Acyl carrier protein poses a problem of mixed chemistry: on this bacterial target, a helical face interleaves exposed aliphatic side chains with hydroxyls and carboxylates. An antibody Fv had to cover the greasy groups without stranding the polar ones. All structures and binding effects here were computed rather than measured, and may be mistaken.

Target sequence: MNNRMKYNKVFTTLFNINDSQLNEDFTFNNVENWDSIVHLSLITELEYTFNIMFETEDILSFGSYENGMRILEKYEISFNDV

Starting Fv: VH: QVQLVQSGAEVKKPGSSVKVSCKASGGTFDNQIISWVRQAPGQGLEWMGWIVTNFGTPNYAQKFQGRVIITADESSNTAYMELNSLKSEDTAVYYCAKSPSPSDESESFGDFLPLDIWGQGTMVTVSS VL: DIVLTQTPLSLPVSLGDQASISCRSSQSLVDGEGIIFLHWYLQKPGQSPKLLIYKASNRASGVPDRFSGSGSGTDFTLKISRVEAEDLGVYFCSQTLNFRRYTFGAGTKLELK

This is the structural model for those sequences.
């Protein structure tokens, strides 16, 4: 499974949605069931999935599906699959 | 009002394991953050890790990584903490504690992180 | 780790005194949105800890208004305007800014002279 597929699977499983709902508008502020508790679950699952440990600043500023990928690139996880 | 009721006191030998249970009553258990905190006799509080009950993936304090297993069973409203390879230094009261549940209202991230409800504690004594 | 330093470690009082407890953090506990991740707990003798103040200054449910919290950044204070017998015990500050490593101060024991 490529990095994008692994990333998407974390979101679709946690939020009980499909890939078509994952876009730049999928944000902490827009998604009703994306609360602080769900956010901590998301962070923990991404850490396990990619074998990383987020800095606290990156956890707090995660913000969205799209920005999460930019943050993960700081941890050498590439999403440049075309 | 949610209450957290823990399993009873235990006396253990060095090198053994202990599994403490924490059952929620009087409320829901889904979508909760359950933390484990210990307190050695006459000492302060030490956070061990947490789990989100509906997702089941725990987060461990680095000190306990590899020795602690935190789990949750939504069907029984019970969280568990298992500590392996016990040493005399592990003699402590072990608490489970719950963070507040999120509301339907929009809230800032982090509003639900303090430990709101605490179990009664479980004394674990490790001695020869 | 975020280190929390409480002073004093022991605070002898008479009933009716004003009490003040300090908690200093090794780094700022305020995020970019102004959320403060510092909390206070009281552990009465023989009991579990109880949440007293959250986010530096908000009283938890059922906490009397003689308890007040203040501070921002790295320096925080808990005040009790008139100490009562039920207020005796150990007060802990705690931070939740680091979601993977909550830490506690060493505690301040509020006790009778």
């Amino acid at each position: 499974m490529n990095n994008r597929m692994k990333y998407n699977k974390v979101f679709t499983t946690l939020f009980n949605i499909n890939d078509s709902q994952l876009n730049e508008d999928f944000t902490f502020n827009n998604v009703e069931n994306w609360d602080s508790i769900v956010h901590l679950s998301l962070i923990t699952e991404l850490e396990y999935t990619f074998n990383i440990m987020f800095e606290t600043e990156d956890i707090l500023s995660f913000g969205s599906y799209e920005n999460g990928m930019r943050i993960l690139e700081k941890y050498e996880i590439s999403f440049n699959d075309v | 009002q949610v209450q957290l009721v823990q399993s009873g006191a235990e006396v253990k030998k060095p090198g053994s394991s202990v599994k403490v249970s924490c059952k929620a009553s009087g409320g829901t258990f889904d979508n909760q953050i359950i933390s484990w905190v210990r307190q050695a006799p006459g000492q302060g509080l030490e956070w061990m890790g947490w789990i989100v009950t509906n997702f089941g993936t725990p987060n461990y304090a680095q000190k306990f990584q590899g020795r602690v297993i935190i789990t949750a069973d939504e069907s029984s409203n019970t969280a568990y903490m298992e500590l392996n390879s016990l040493k005399s230094e592990d003699t402590a009261v072990y608490y489970c504690a719950k963070s507040p549940s999120p509301s339907d209202e929009s809230e800032s991230f982090g509003d639900f992180l303090p430990l709101d409800i605490w179990g009664q504690g479980t004394m674990v004594t490790v001695s020869s | 780790d975020i280190v929390l330093t409480q002073t004093p470690l022991s605070l002898p009082v008479s009933l009716g005194d004003q009490a003040s407890i300090s908690c200093r953090s090794s780094q700022s506990l305020v995020d970019g949105e102004g959320i403060i991740f510092l909390h206070w707990y009281l552990q009465k003798p023989g009991q579990s800890p109880k949440l007293l103040i959250y986010k530096a200054s908000n009283r938890a449910s059922g906490v009397p208004d003689r308890f007040s919290g203040s501070g921002s950044g790295t320096d925080f204070t808990l005040k009790i305007s008139r100490v009562e017998a039920e207020d005796l015990g150990v007060y802990f500050c705690s931070q939740t800014l680091n979601f993977r490593r909550y830490t506690f101060g060493a505690g301040t024991k509020l006790e009778l002279k």

Numbering is sequential along each chain. Initially, the heavy-chain loops surrounded target Ile37 and Leu40, while the light-chain loops reached target Glu47, Thr56 and Leu60. Each mutant was compared with the reference, the best design up to that point, beginning with the starting Fv.

## Mutant 1

As a result of heavy-chain p.Asn31Val, p.Asn59Asp and p.Pro100Ala with light-chain p.Leu97Arg, predicted affinity was lost. Heavy-chain Asn31 had rested on target Ile37, and light-chain Leu97 on target Thr56. No reliable binding geometry emerged, so the new contacts were unknown.

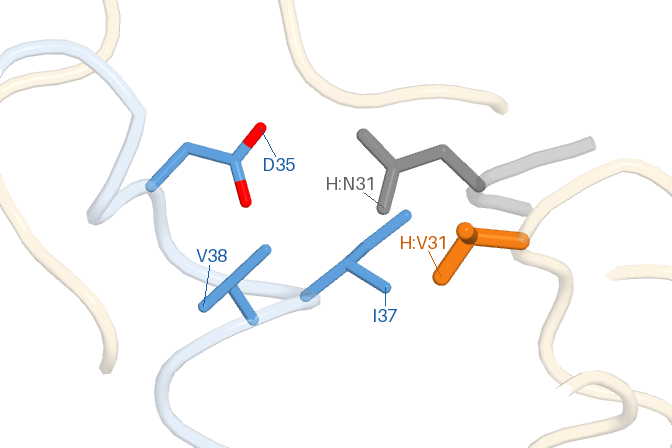
Heavy-chain p.Asn31Val is shown near target Asp35, Ile37 and Val38, with the old side chain gray, the new one orange and target residues blue. Here and below, any dashes link polar atoms that lie close in one sampled model; a bond that most other predictions lack is treated as absent in the text.

## Mutant 2

When heavy-chain p.Val52Asp and light-chain p.Leu97Ile, p.Phe99Tyr and p.Arg100Ser were applied, binding was expected to weaken. The model could not place this Fv with confidence. Aspartate would suit target Ile37 poorly compared with valine, and serine could not reproduce the salt bridge from light-chain Arg100 to target Glu47.

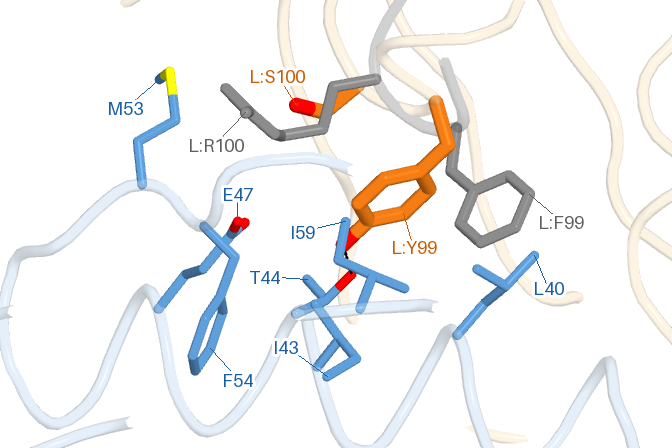
Light-chain p.Phe99Tyr and p.Arg100Ser are shown with target Leu40, Glu47, Phe54 and Ile59.

## Mutant 3

For the mutant carrying heavy-chain p.Phe112Leu and light-chain p.Leu97Phe, predicted affinity improved, and it became the reference. Heavy-chain Leu112 still lay against target Ser36. Light-chain Phe97 kept the packing on target Thr56 and added a backbone hydrogen bond to it, suggesting a better-seated loop.

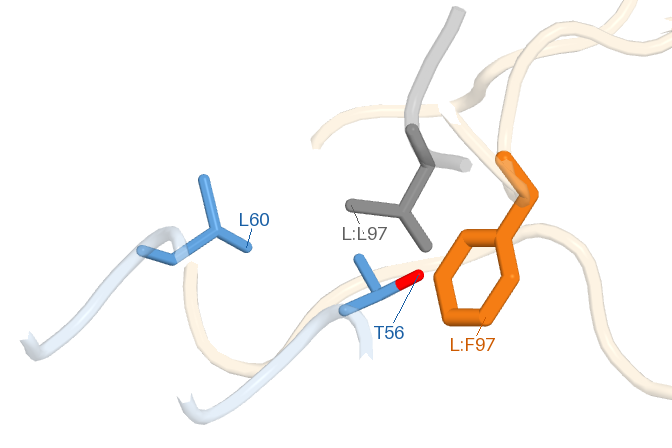
Light-chain p.Leu97Phe is shown with target Thr56 and Leu60.

## Mutant 4

Heavy-chain p.Phe55Leu, p.Pro58Thr, p.Ser103Gly and p.Phe109Ile brought a large gain in predicted affinity, and all were carried forward. Heavy-chain Leu55 retained target Leu14 and Val38 but released Ser41, which now hydrogen-bonded to heavy-chain Thr57. Heavy-chain Ile109 kept only target Ser36, giving up His39, Leu40 and Leu60, while heavy-chain Glu107 gained a backbone hydrogen bond to that serine. Smaller side chains may have made room for polar pairing, although no mutation was isolated.

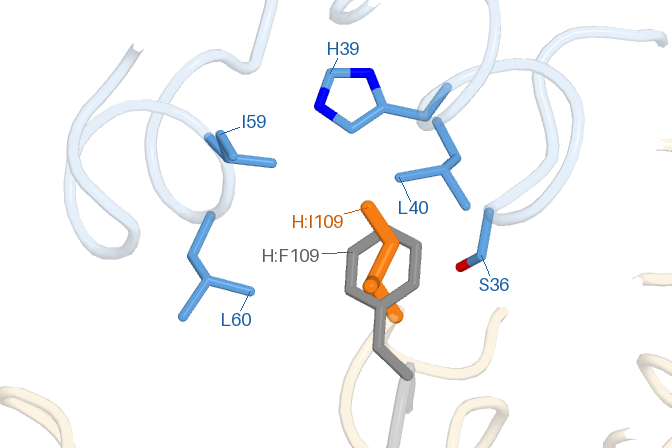
Heavy-chain p.Phe109Ile is shown with target Ser36, His39, Leu40 and Leu60.

## Mutant 5

With heavy-chain p.Leu55Ala, p.Thr57His and p.Ser106Phe and light-chain p.Arg100Thr, binding was expected to weaken sharply. The complex was too uncertain to interpret, but the mutations had removed the leucine covering target Leu14, the hydroxyl beside Ser41 and the charge paired with Glu47.

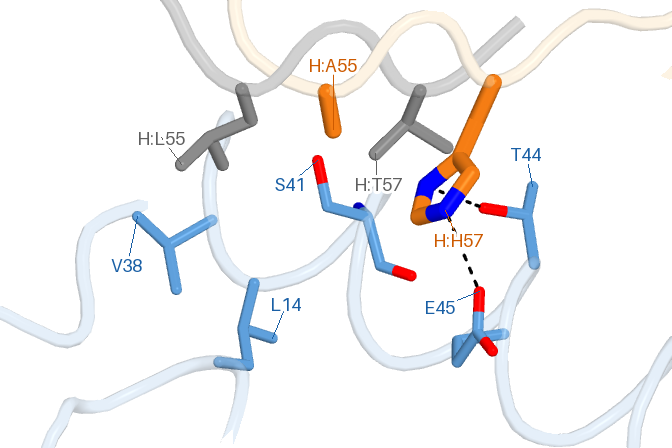
Heavy-chain p.Thr57His and p.Leu55Ala are shown with target Leu14, Val38, Ser41 and Glu45.

## Mutant 6

For heavy-chain p.Asn31Arg, p.Ile34Val, p.Leu55Phe and p.Asp111Ala, computed affinity declined steeply. Heavy-chain Arg31 formed a salt bridge to target Asp35, replacing asparagine's hydrogen bond and its packing on Ile37. Heavy-chain Phe55 reached target Ser41 again, and heavy-chain Ala111 met Leu40. However, heavy-chain Val52 left target Ile37, and light-chain Phe99 left Thr56 and Leu60. The new contacts apparently did not repay those lost.

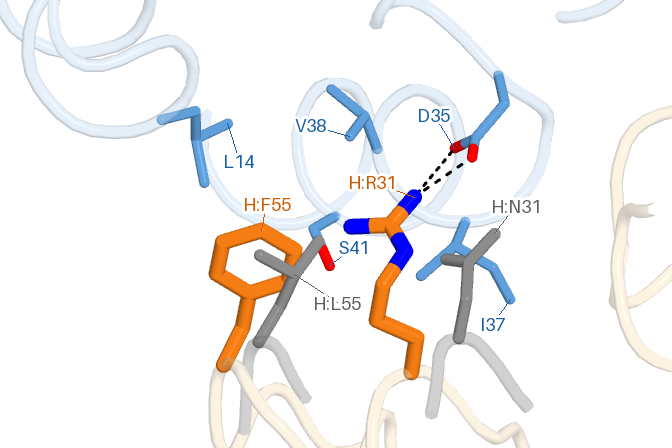
Heavy-chain p.Leu55Phe and p.Asn31Arg are shown with target Leu14, Asp35, Ile37 and Ser41.

## Mutant 7

As a result of heavy-chain p.Val52Trp, p.Leu55Trp and p.Ile109Ser with light-chain p.Asp31His, much predicted affinity was lost. No dependable pose was found. Two indoles may have crowded target Leu14, Ile37 and Val38, where compact aliphatic groups had fitted.

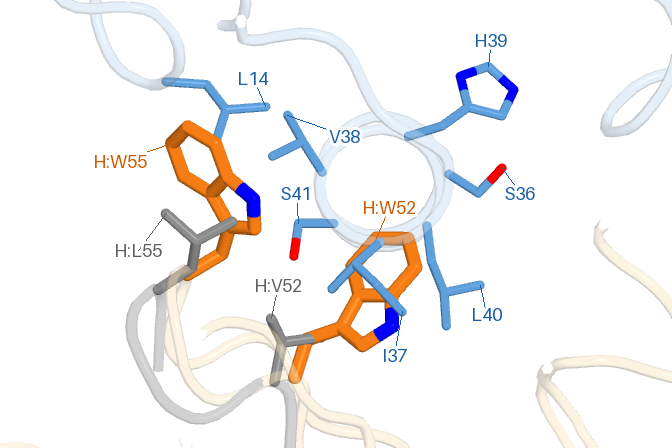
Heavy-chain p.Leu55Trp and p.Val52Trp are laid onto the reference pose near target Leu14, Ile37 and Val38.

## Mutant 8

When heavy-chain p.Ile33Val and p.Ser108Thr and light-chain p.Asp31Phe and p.Gly32Arg were applied, binding was expected to strengthen, and the mutant became the reference. Light-chain Asp31 had sat close to the like-charged target Glu57. Phenylalanine packed against both that residue and Leu60, plausibly exchanging repulsion for nonpolar contact. Light-chain Arg32 lost glycine's backbone hydrogen bond to target Glu57 and found no lasting partner, while heavy-chain Val33 preserved contact with Ile37.

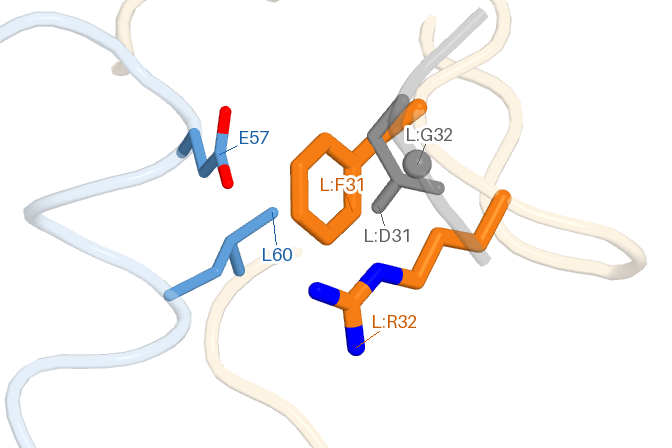
Light-chain p.Asp31Phe and p.Gly32Arg are shown with target Glu57 and Leu60.

## Mutant 9

For heavy-chain p.Asn31Asp, p.Gln32Arg and p.Pro102Ser with light-chain p.Phe97Leu, predicted affinity held roughly steady, and the reference was kept. Heavy-chain positions 31 and 102 let go of target Asp35, and packing around Ile37 thinned. A new salt bridge from light-chain Arg32 to target Glu57 may have compensated. Light-chain Leu97 engaged target Thr56 just as phenylalanine had.

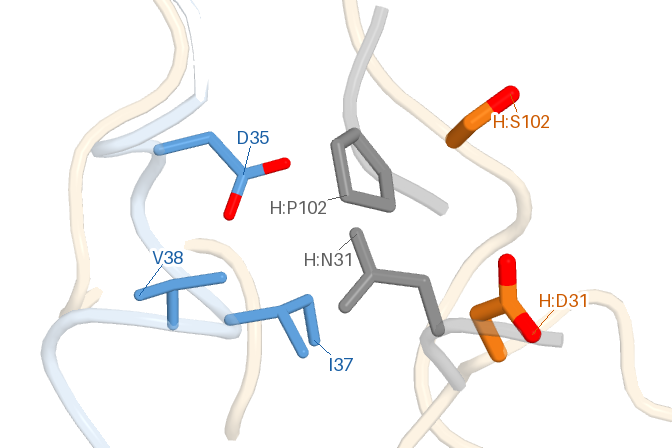
Heavy-chain p.Asn31Asp and p.Pro102Ser are shown with target Asp35, Ile37 and Val38.

## Mutant 10

Light-chain p.Asn98Gln and p.Arg100Lys caused a loss of predicted affinity. The glutamine only grazed target Thr56. Lysine preserved the salt bridge to target Glu47 but lacked arginine's packing on Met53 and hydrogen bond to the Phe54 backbone. The broad guanidinium group apparently supplied more than charge.

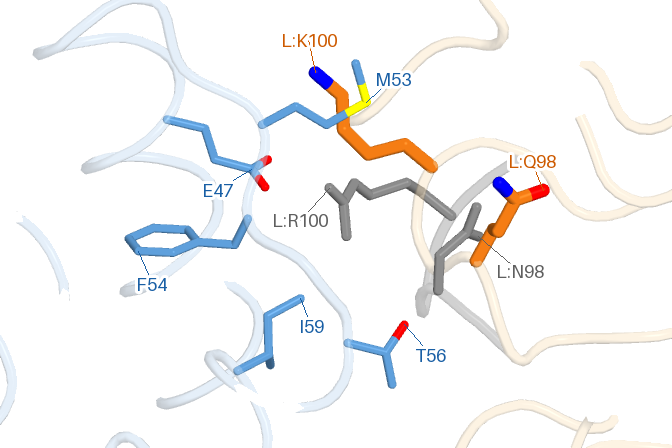
Light-chain p.Arg100Lys and p.Asn98Gln are shown with target Glu47, Met53, Phe54 and Thr56.

## Mutant 11

When heavy-chain p.Val52Ser, p.Thr58Asn and p.Leu113Asp and light-chain p.Phe31Tyr were applied, binding was expected to weaken greatly. Heavy-chain Ser52 merely brushed target Ile37, and heavy-chain Asp113 lost a faint contact with Leu40. Light-chain Tyr31 held target Leu60 but not Glu57. Added polarity beside nonpolar surface was a likely cost.

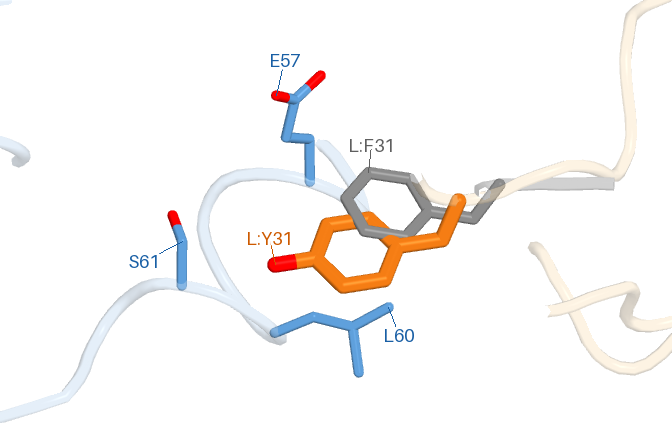
Light-chain p.Phe31Tyr is shown with target Glu57, Leu60 and Ser61.

## Mutant 12

For heavy-chain p.Thr57Ile and p.Leu112Phe with light-chain p.Phe97Leu and p.Phe99Leu, modelled affinity declined. Heavy-chain Ile57 packed where threonine had but, lacking a hydroxyl, could not hydrogen-bond to target Ser41 or Glu45. Heavy-chain Phe112 traded target Ser36 and Ile37 for Leu40. Light-chain Leu99 reached only target Ile59, whereas the aromatic ring had also spanned Leu40 and Leu60.

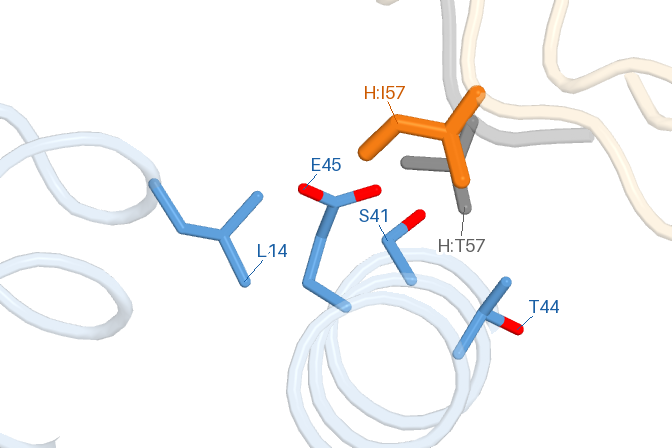
Heavy-chain p.Thr57Ile is shown with target Ser41, Thr44 and Glu45.

## Mutant 13

As a result of heavy-chain p.Leu55Thr and light-chain p.Arg101Gln, predicted affinity fell. The threonine gained a hydrogen bond to target Ser41 but uncovered Val38, and the glutamine abandoned Met53. The extra polar bond seemingly did not offset the lost packing.

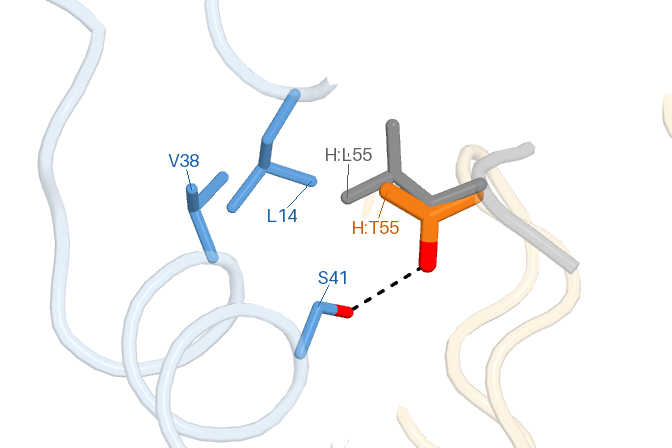
Heavy-chain p.Leu55Thr is shown with target Leu14, Val38 and Ser41.

## Mutant 14

With heavy-chain p.Ile109Leu and light-chain p.Arg100Glu, binding was expected to weaken. The leucine exchanged target His39 for Leu60 while holding Ser36 and Leu40. The likelier liability was the glutamate, which turned the salt bridge with target Glu47 into a like-charge encounter and lost the hydrogen bond to the Phe54 backbone.

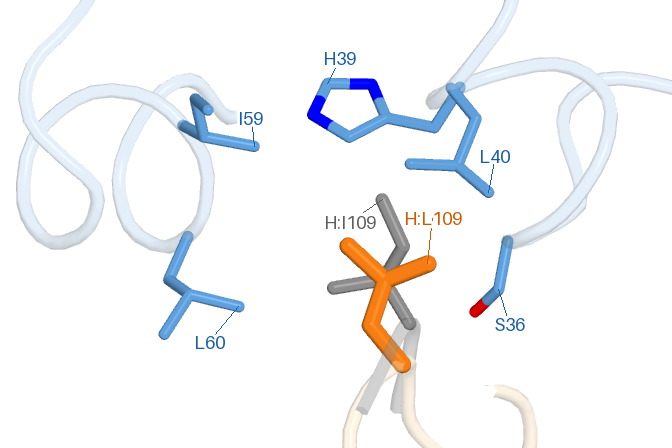
Heavy-chain p.Ile109Leu is shown with target Ser36, His39, Leu40 and Leu60.

## Mutant 15

For light-chain p.Phe37Leu and p.Arg100Lys, predicted affinity declined severely. Leucine no longer reached target Thr56. Lysine again kept the Glu47 salt bridge without engaging target Met53 or Phe54, and light-chain Arg101 also left Met53. Loosening these neighboring contacts together may explain the large drop.

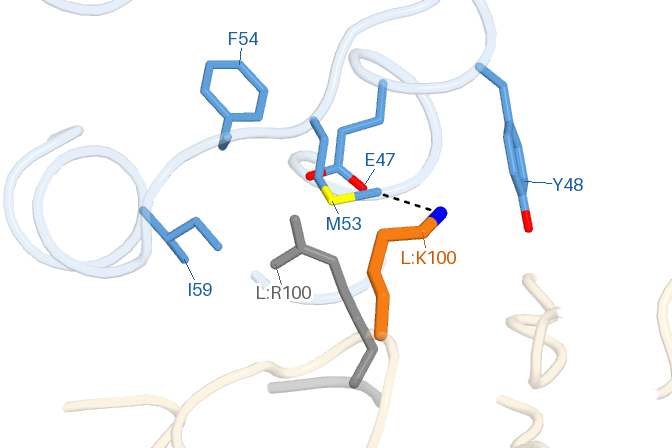
Light-chain p.Arg100Lys is shown with target Glu47, Met53 and Phe54.

## Mutant 16

As a result of heavy-chain p.Glu105Asp and light-chain p.Arg32Ser, predicted affinity was gained, and both entered the reference. Neither position touched the target consistently before or after, so direct contacts did not explain the gain. Elsewhere, light-chain Phe31 and Asn98 settled onto target Thr56 as light-chain Phe97 withdrew, and light-chain Ile35 replaced Phe99 on target Leu60, suggesting loop rearrangement.

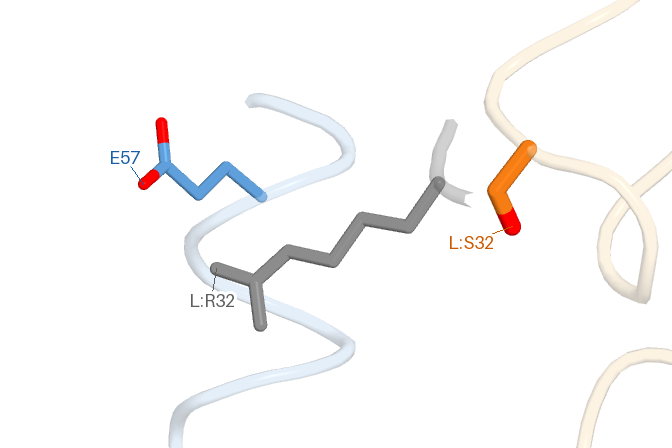
Light-chain p.Arg32Ser is shown with target Glu57.

## Mutant 17

When heavy-chain p.Pro102Leu and p.Thr108Asn and light-chain p.Ile35Phe and p.Asn98Tyr were applied, binding was expected to weaken. Light-chain Tyr98 only skimmed the surface, forfeiting asparagine's hydrogen bonds to target Thr56 and the Phe54 backbone. Heavy-chain Leu102 added target Asp35 and Ser36 to its contacts, but heavy-chain Val33 and Val52 left Ile37. Bulkier groups may have disturbed both regions.

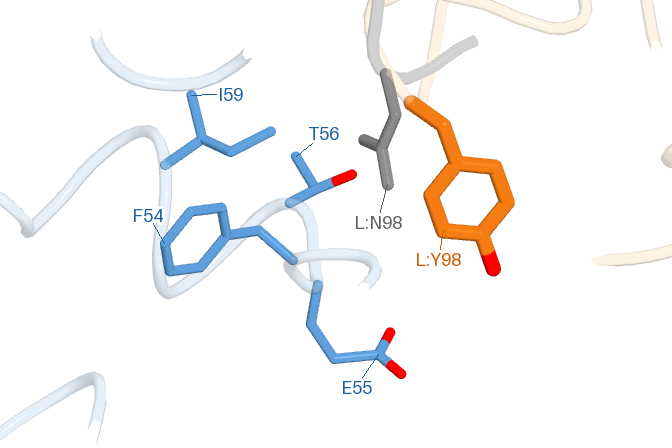
Light-chain p.Asn98Tyr is shown with target Phe54, Glu55, Thr56 and Ile59.

## What the target asked of a binder

The best design was mutant 16, which inherited the changes of mutants 3, 4 and 8. It had a confidently modelled interface and was predicted to bind far better than the starting Fv.

Final Fv: VH: QVQLVQSGAEVKKPGSSVKVSCKASGGTFDNQVISWVRQAPGQGLEWMGWIVTNLGTTNYAQKFQGRVIITADESSNTAYMELNSLKSEDTAVYYCAKSPSPGDDSETIGDLLPLDIWGQGTMVTVSS VL: DIVLTQTPLSLPVSLGDQASISCRSSQSLVFSEGIIFLHWYLQKPGQSPKLLIYKASNRASGVPDRFSGSGSGTDFTLKISRVEAEDLGVYFCSQTFNFRRYTFGAGTKLELK

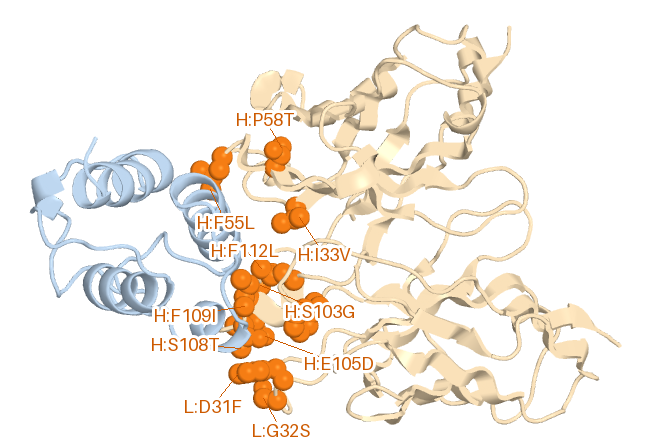
The final complex is shown with the target pale blue, the binder pale orange and side chains that differ from the start as orange spheres.

Mutations always came in groups, so individual preferences remained inferences. The predictions favored compact aliphatic side chains in the heavy chain: Val33, Val52 and Leu112 around target Ile37, Leu55 over target Leu14 and Val38, and Ile109 beside Trp50 on target Leu40. In the light chain they favored phenylalanines, at position 31 against target Glu57 and Leu60, at 37 against Thr56, and at 99 across Leu40 and Ile59.

The favored polar groups each served several partners. Heavy-chain Thr57 hydrogen-bonded to target Ser41 and Glu45, light-chain Asn98 to target Thr56 and the Phe54 backbone, and light-chain Arg100 joined target Glu47, Met53 and Phe54. The predictions argued against bulky or polar replacements at heavy-chain 52 and 55, losing the hydroxyl at heavy-chain 57, carboxylates facing target Glu47 or Glu57, and even lysine in place of light-chain Arg100.